Shaping a nanobody loop to a peptidylprolyl isomerase

The chosen site on this Daphnia peptidylprolyl isomerase poses a mixed chemical problem. Aromatic and aliphatic side chains lie beside acidic residues and exposed backbone, so a binder must cover a greasy surface without stranding polar groups. All structures and outcomes here are computational predictions, and none comes from an assay.

Target sequence: MKNFFKLPFALLFLLIAVKAQEQQLIIEVLYLPTDCPIKSQNLDILTTDYTGTLENGTVFDSSVGGEPFSFTLGVGEVIKGWDMGLLDMCVTERRKLTIPPSLAYGEQGTSDGVIPPNATIIFDVELLGINRP

Starting nanobody sequence: EVQLVESGGGVVQPGGSLRLSCVASRIVAIISDMAWYRQTPGNQRDWLATITSDGTTNYADSVKGRFTVSRDNAKNTVYLQMNSLRPEDTALYYCRDISFDYWGQGTLVTVSS

In silico complex, binder last:
């Protein structure tokens, strides 16, 4: 009898930590205006048009054709991927945000099934305006 | 802005039960510390219950023991379970995000025989 299945507990924690650090927000600039007198910063009120899709292209939410969505940046009013991904953004700039589950809806997803567990989600976001109080 | 949507209101007999729900209308929006209020015509909104983002609850004396506030963070939803309803519970019920001071438009509860 010899125990060859002894994986030390510390090594298991290290492997889990390394995998967690590989999930990253990807920001792609789809359109950048030539004139950008101000850029978004934390505490700005941003007004956006957006379309959110699953990796397979299924649209789960969109403001396009309806009311734009406004929120205060950097205060947890939106998912973390938005607070991180919409910093330093020009009015009329468009970004594609590829948001890992750790910065969105996590292992649980949404319970209505619109966002499945462990889903990476994608947003096409246009910044329509900045209101700096 | 962030829009809150209440649902679950309706007509119920005295002694009955209803469960109200409150959710942000945009999937990206995150609800925070939440409260329930109610209002009858001509009166101020009355605070009923609060639930913090970590799940700590507090209740007005008028509803303690009959109403229970809860949340499901996976659904980004807050609930108000209302039991042993009385005619004086008839009101428009609102949810509010306390941290960002957003209100819903309300859902009507009518308790009558």
């Amino acid at each position: 009898m010899k125990n060859f299945f002894k994986l030390p507990f510390a090594l298991l924690f290290l492997l889990i930590a390394v995998k967690a650090q590989e999930q990253q927000l990807i920001i792609e600039v789809l359109y950048l205006p030539t004139d950008c007198p101000i850029k978004s910063q934390n505490l700005d009120i941003l007004t956006t048009d957006y379309t959110g899709t699953l990796e397979n292209g299924t649209v789960f939410d969109s403001s396009v054709g309806g009311e734009p969505f406004s929120f205060t940046l950097g205060v947890g009013e939106v998912i973390k991927g938005w607070d991180m991904g919409l910093l330093d953004m020009c009015v009329t700039e468009r970004r594609k945000l590829t948001i890992p589950p750790s910065l969105a809806y996590g292992e649980q997803g949404t319970s209505d099934g619109v966002i499945p567990p462990n889903a990476t989600i994608i947003f096409d976001v246009e910044l329509l305006g900045i209101n700096r109080p | 802005e962030v829009q809150l949507v209440e649902s679950g209101g309706g007509v119920v007999q005295p002694g009955g039960s209803l469960r109200l729900s409150c959710v942000a209308s945009r999937i990206v929006a995150i609800i925070s510390d939440m409260a329930w209020y109610r209002q009858t015509p001509g009166n101020q909104r009355d605070w009923l219950a609060t639930i913090t983002s970590d799940g700590t609850t507090n209740y007005a004396d008028s509803v303690k023991g009959r109403f229970t506030v809860s949340r499901d963070n996976a659904k980004n939803t807050v609930y108000l379970q209302m039991n042993s309803l009385r005619p004086e519970d008839t009101a428009l019920y609102y949810c509010r995000d306390i941290s960002f001071d957003y209100w819903g438009q309300g859902t009507l509860v009518t308790v009558s025989s």

Numbering is sequential along each chain and follows no antibody scheme. The nanobody initially engages mainly through its first binding loop, CDR1, with further contacts from CDR3 and the framework. Each design is made from, and compared with, the best so far, called the incumbent.

The first design, R26K, replaces a CDR1 arginine that forms a salt bridge with target Asp61, hydrogen bonds to the backbone of Ser62 and Glu67, and rests against Ser63 and Phe69. It underperforms in silico and cannot be placed reliably. Lysine keeps the charge but probably cannot span the same partners as a broad guanidinium group.

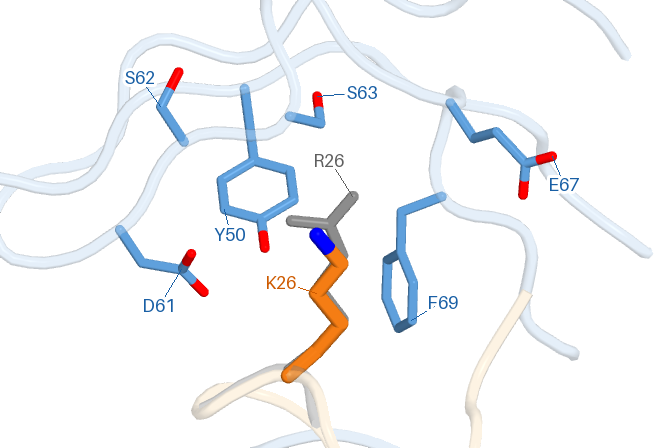
R26K near target Asp61, Ser62 and Glu67, with the old side chain gray, the new one orange and target residues blue. Only one of the repeated predictions is pictured each time, with dashes for its possible hydrogen bonds; the description keeps to bonds found in a majority of the models.

I27D+A29P alters two CDR1 positions. Binder Ile27 lies against target Phe60, Asp61, Tyr105 and Ile115, while Ala29 only grazes Phe69, Glu77 and Val78. This is expected to be a much weaker binder, and its placement is uncertain. A carboxylate among nonpolar groups could be costly, as could a proline constraining the loop.

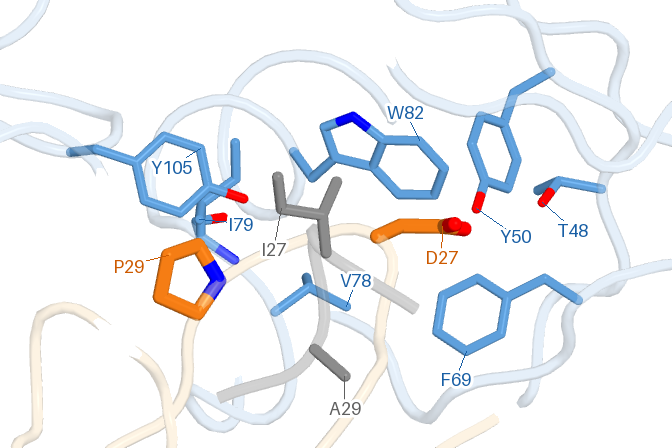
I27D+A29P, laid onto the earlier design's pose, near target Phe69, Trp82 and Tyr105.

In I30L+F100K, the outgoing CDR1 isoleucine contacts target Glu77, Val78 and Ile79 and makes a backbone hydrogen bond with Glu77; the CDR3 phenylalanine touches Val75 and Glu77. The pair outperforms the start in silico and becomes the incumbent. Binder Leu30 retains its predecessor's contacts, Lys100 lies against target Glu77, and framework Asn76 gains a hydrogen bond to target Tyr105, although binder Tyr102 loses one to Glu77. A positive charge plausibly suits the glutamate, but neither mutation can be credited alone.

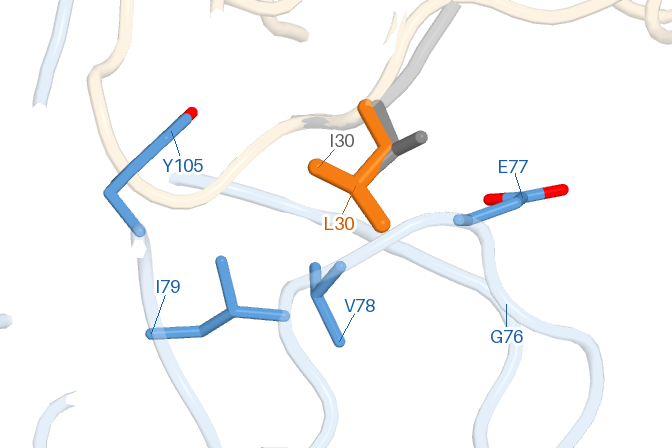
I30L beside target Glu77, Val78 and Ile79.

L30N puts an amide in place of the leucine covering target Glu77, Val78 and Ile79. The design underperforms badly in silico, with no dependable binding geometry. Asparagine is similar in size, which suggests that polarity is the difficulty.

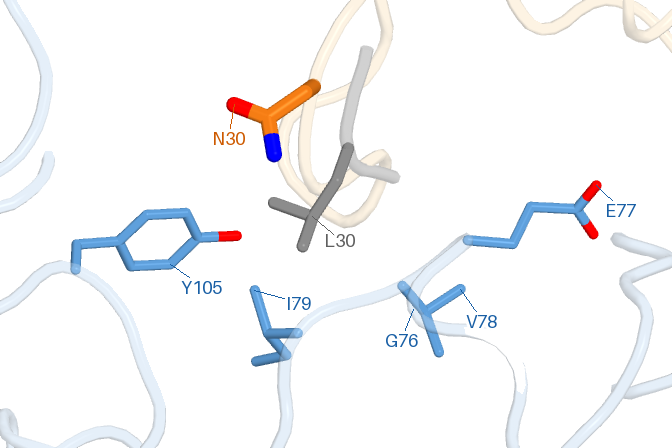
L30N beside target Glu77, Val78 and Ile79.

R26K+Y102F changes the arginine paired with target Asp61 and a CDR3 tyrosine that just brushes target Ser70. A weaker binder is expected. Binder Lys26 makes only glancing contacts and Phe102 none that persist, consistent with lysine failing to reproduce the arginine's polar network.

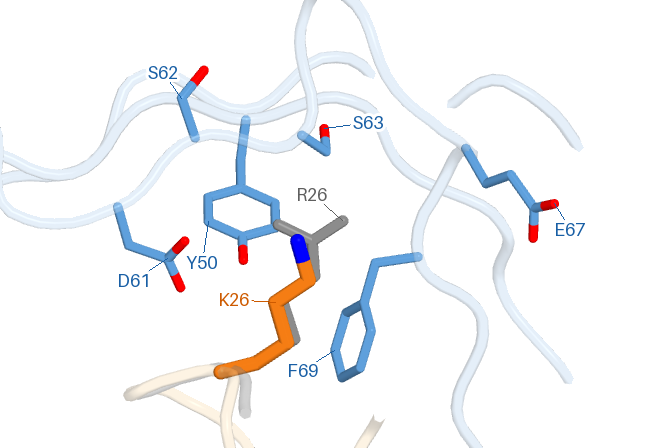
R26K near target Tyr50, Asp61 and Ser62.

I27F+K100S replaces the isoleucine against target Phe60, Tyr105 and Ile115, and the lysine against Glu77. It underperforms by a wide margin in silico. Binder Phe27 reaches target Thr110 and Val114, but Ser100 scarcely meets Glu77, and framework contacts with target Gln108 and Tyr105 disappear. The ring may displace the framework, or the lost charge may matter.

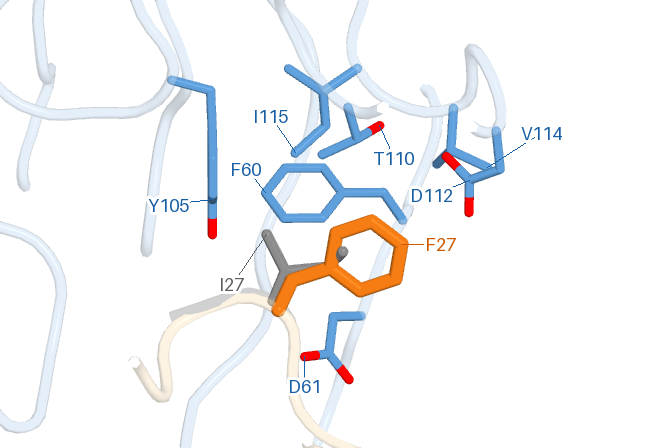
I27F among target Phe60, Tyr105, Thr110 and Ile115.

L30H tests an imidazole where leucine meets target Glu77, Val78 and Ile79. The expected result is a far weaker binder, for which no convincing pose emerges. Like asparagine, histidine probably brings polar atoms to a patch that cannot satisfy them.

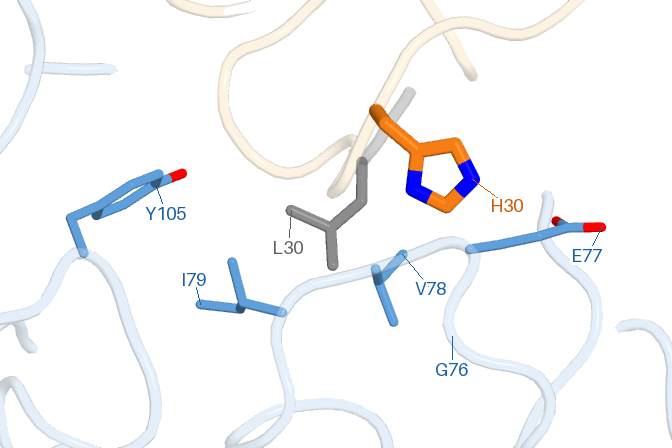
L30H beside target Glu77, Val78 and Ile79.

V28M+M34V makes two CDR1 mutations. Binder Val28 contacts target Phe69, Val78, Trp82 and Phe123 and bonds through its backbone to Ile79, whereas Met34 has no lasting target contact. This design outperforms the incumbent in silico and replaces it. Binder Met28 keeps those interactions and adds packing against target Tyr50 and Ile79, while framework Thr77 meets target Ser111. The longer, flexible side chain probably fills the aromatic pocket better, though an indirect contribution from Val34 remains possible.

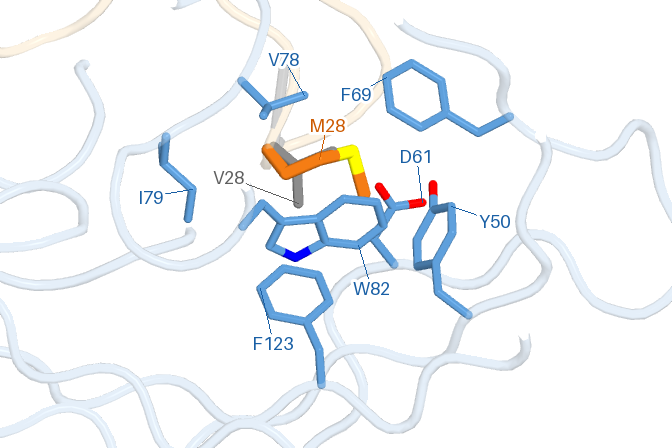
V28M among target Tyr50, Phe69, Trp82 and Phe123.

R26S+I27L changes the arginine, now also hydrogen bonded to target Tyr50, and the isoleucine resting on Phe60 and Ile115. It is expected to be a much weaker binder. Binder Ser26 hydrogen bonds to target Tyr50 and Asp61 but forfeits the salt bridge and the bonds to the target backbone. Leu27 gains target Thr110 and Val114 yet loses its backbone bond to Asp61. Either set of losses could be responsible.

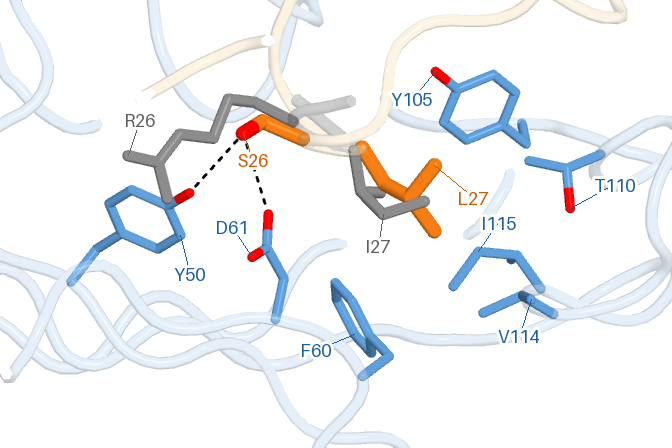
R26S+I27L near target Tyr50, Phe60, Asp61 and Ile115.

R26N alone removes the arginine linking target Tyr50, Asp61, Ser62 and Glu67, and underperforms in silico. Binder Asn26 keeps a hydrogen bond to Tyr50 and touches Phe69, but seems to lack the reach and charge for the remaining partners. Extra packing by binder Ile27 does not compensate.

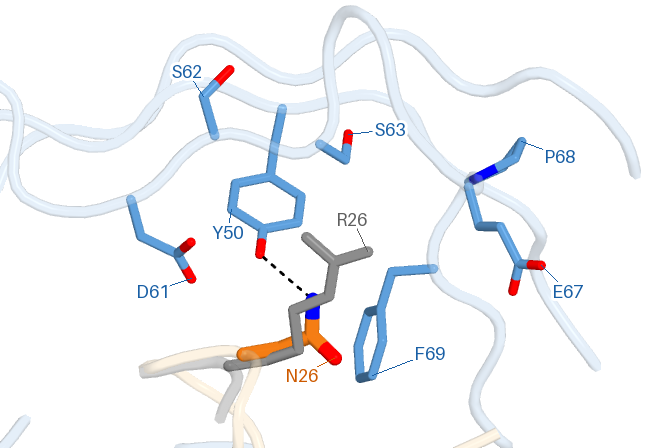
R26N near target Tyr50, Asp61 and Phe69.

L30F+K100R enlarges the leucine on target Glu77, Val78 and Ile79 and exchanges the lysine, by now in a salt bridge with Glu77. A far weaker binder is expected. Yet binder Phe30 keeps the old contacts and adds target Tyr105, Arg100 preserves the bridge, and only the framework's packing on target Ser111 is lost. Crowding is conceivable, but the contacts do not explain so large a decline.

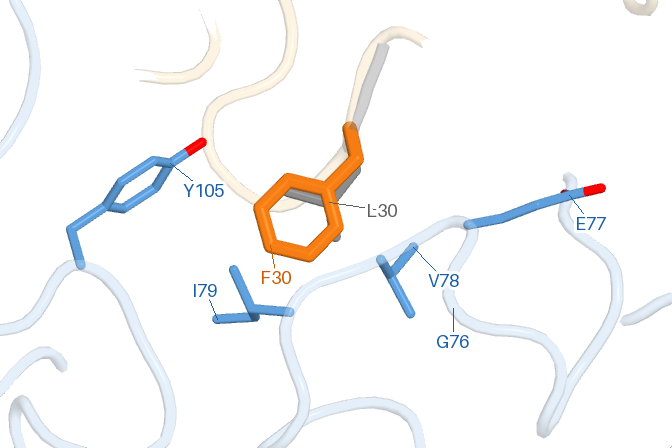
L30F beside target Glu77, Ile79 and Tyr105.

With R26V, a small branched side chain replaces the arginine bonded to target Tyr50, Asp61, Ser62 and Glu67. The design underperforms severely in silico, and its position is unresolved. Valine offers neither charge nor side-chain hydrogen bonds, the likely reason.

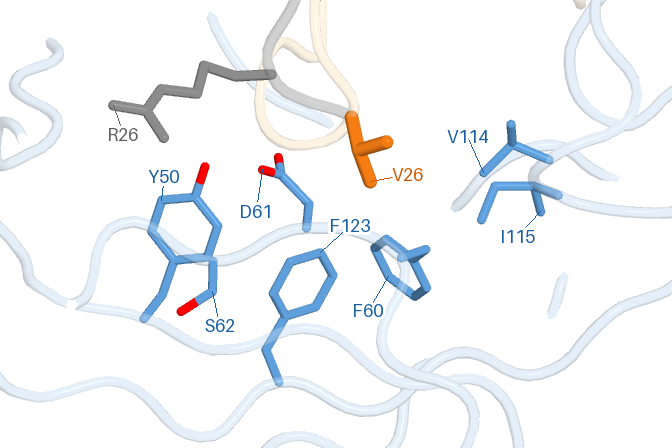
R26V, laid onto the earlier design's pose, near target Tyr50, Asp61 and Ser62.

M28I+A29I replaces the methionine in the aromatic pocket and the alanine against target Phe69. It is expected to be a weaker binder. Binder Ile29 still touches Phe69, but Ile28 gives up packing on target Val78 and Ile79, and Ile27 loses its backbone bond to target Asp61. Branching close to the backbone may distort the loop's fit.

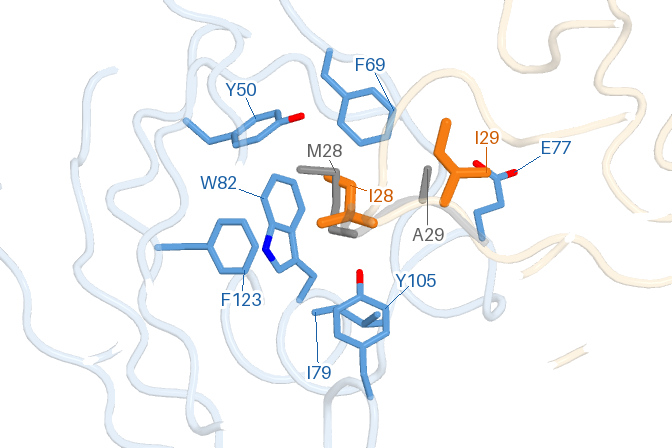
M28I+A29I near target Tyr50, Phe69, Ile79 and Trp82.

A29Y changes only the alanine touching target Phe69. It outperforms the incumbent in silico and is carried forward. Binder Tyr29 has the same partner, so the contacts alone do not account for the gain; a broader aromatic surface against Phe69 is one possibility.

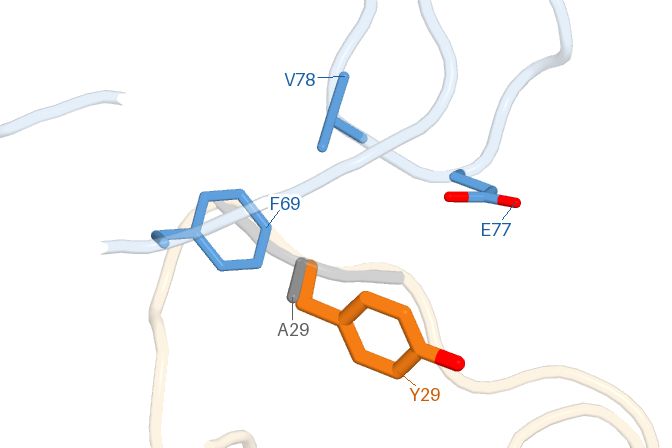
A29Y near target Phe69, Glu77 and Val78.

Y29W+L30T alters that tyrosine on target Phe69 and the leucine on Glu77, Val78 and Ile79. The pair underperforms heavily in silico. Binder Trp29 retains Phe69 and adds Glu77, but Thr30 keeps only the backbone hydrogen bond. Lost nonpolar packing would fit the other polar replacements at position 30, although tryptophan may share the blame.

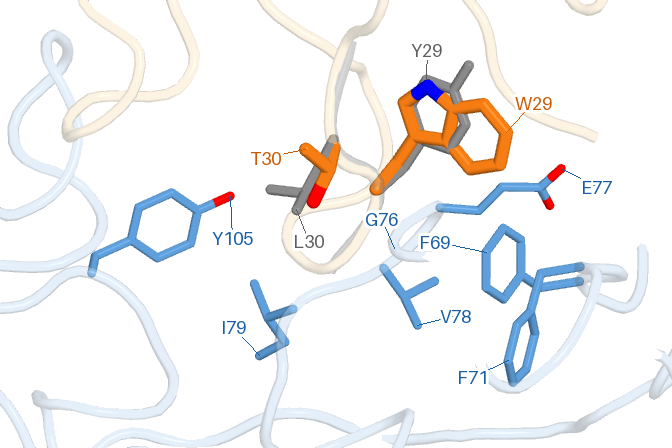
Y29W+L30T near target Phe69, Glu77, Val78 and Ile79.

R26H+Y29P replaces the arginine, which here bonds to target Tyr50 and the Glu67 backbone, and the tyrosine on Phe69. This is expected to be a much weaker binder, and no trustworthy complex results. Histidine lacks arginine's reach and proline restricts the backbone, so both are plausible causes.

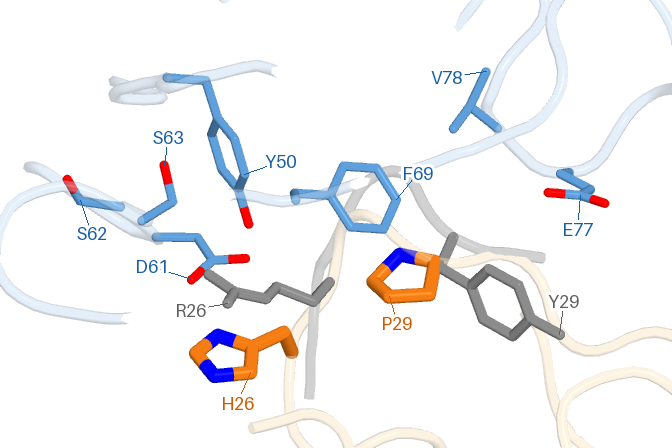
R26H+Y29P near target Tyr50, Asp61 and Phe69.

M28I by itself replaces the methionine contacting target Tyr50, Phe69, Val78, Ile79, Trp82 and Phe123. It underperforms in silico. Binder Ile28 loses Val78, and Ile27 again loses its backbone bond to target Asp61; Arg26 regains the salt bridge there but leaves Tyr50. This pocket apparently suits a long, unbranched side chain better.

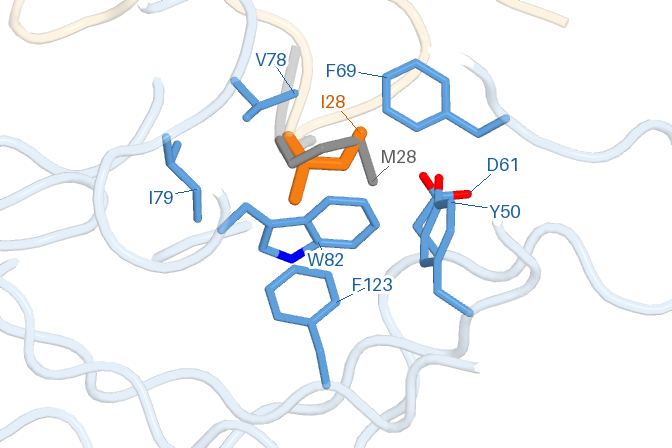
M28I among target Tyr50, Val78, Trp82 and Phe123.

The best design overall therefore carries V28M+A29Y+I30L+M34V+F100K. It has a confidently predicted interface and is expected to be a far stronger binder than the start.

Final nanobody sequence: EVQLVESGGGVVQPGGSLRLSCVASRIMYLISDVAWYRQTPGNQRDWLATITSDGTTNYADSVKGRFTVSRDNAKNTVYLQMNSLRPEDTALYYCRDISKDYWGQGTLVTVSS

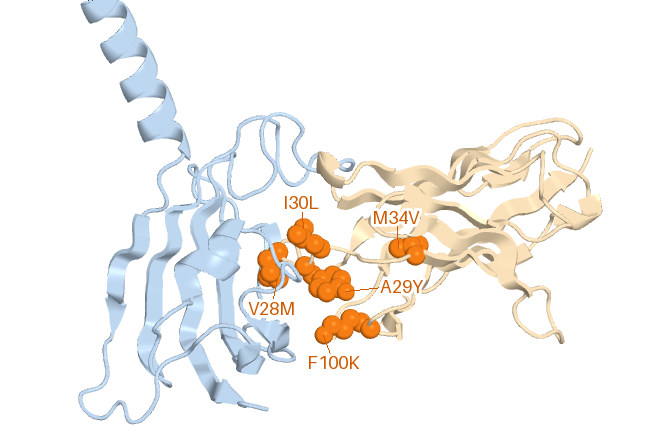
The final complex, with the target pale blue, the binder pale orange and side chains that differ from the start as orange spheres.

The predictions favor an interface carried by binder positions 26 to 30, with backbone hydrogen bonds to target Asp61, Glu77, Ile79 and Tyr105. Position 26 favors arginine, which ends up bonded to target Tyr50 and the Glu67 backbone, its salt bridge with Asp61 appearing only in some models. Isoleucine suits position 27, against target Phe60 and Ile115, though its alternatives appear only in paired mutations. Methionine suits the aromatic pocket at 28, tyrosine the contact with target Phe69 at 29, and leucine the patch of target Val78 and Ile79 at 30. In support, binder Lys100 pairs with target Glu77, and framework residues 74 to 77 meet target Tyr105, Gln108 and Ser111.

The predictions disfavor replacing binder Arg26, even with lysine, placing isoleucine at 28, or introducing polar side chains at 30. Paired mutations also counsel caution with aspartate at 27, proline at 29 and phenylalanine at 27 or 30, where additional contacts do not bring better predicted binding.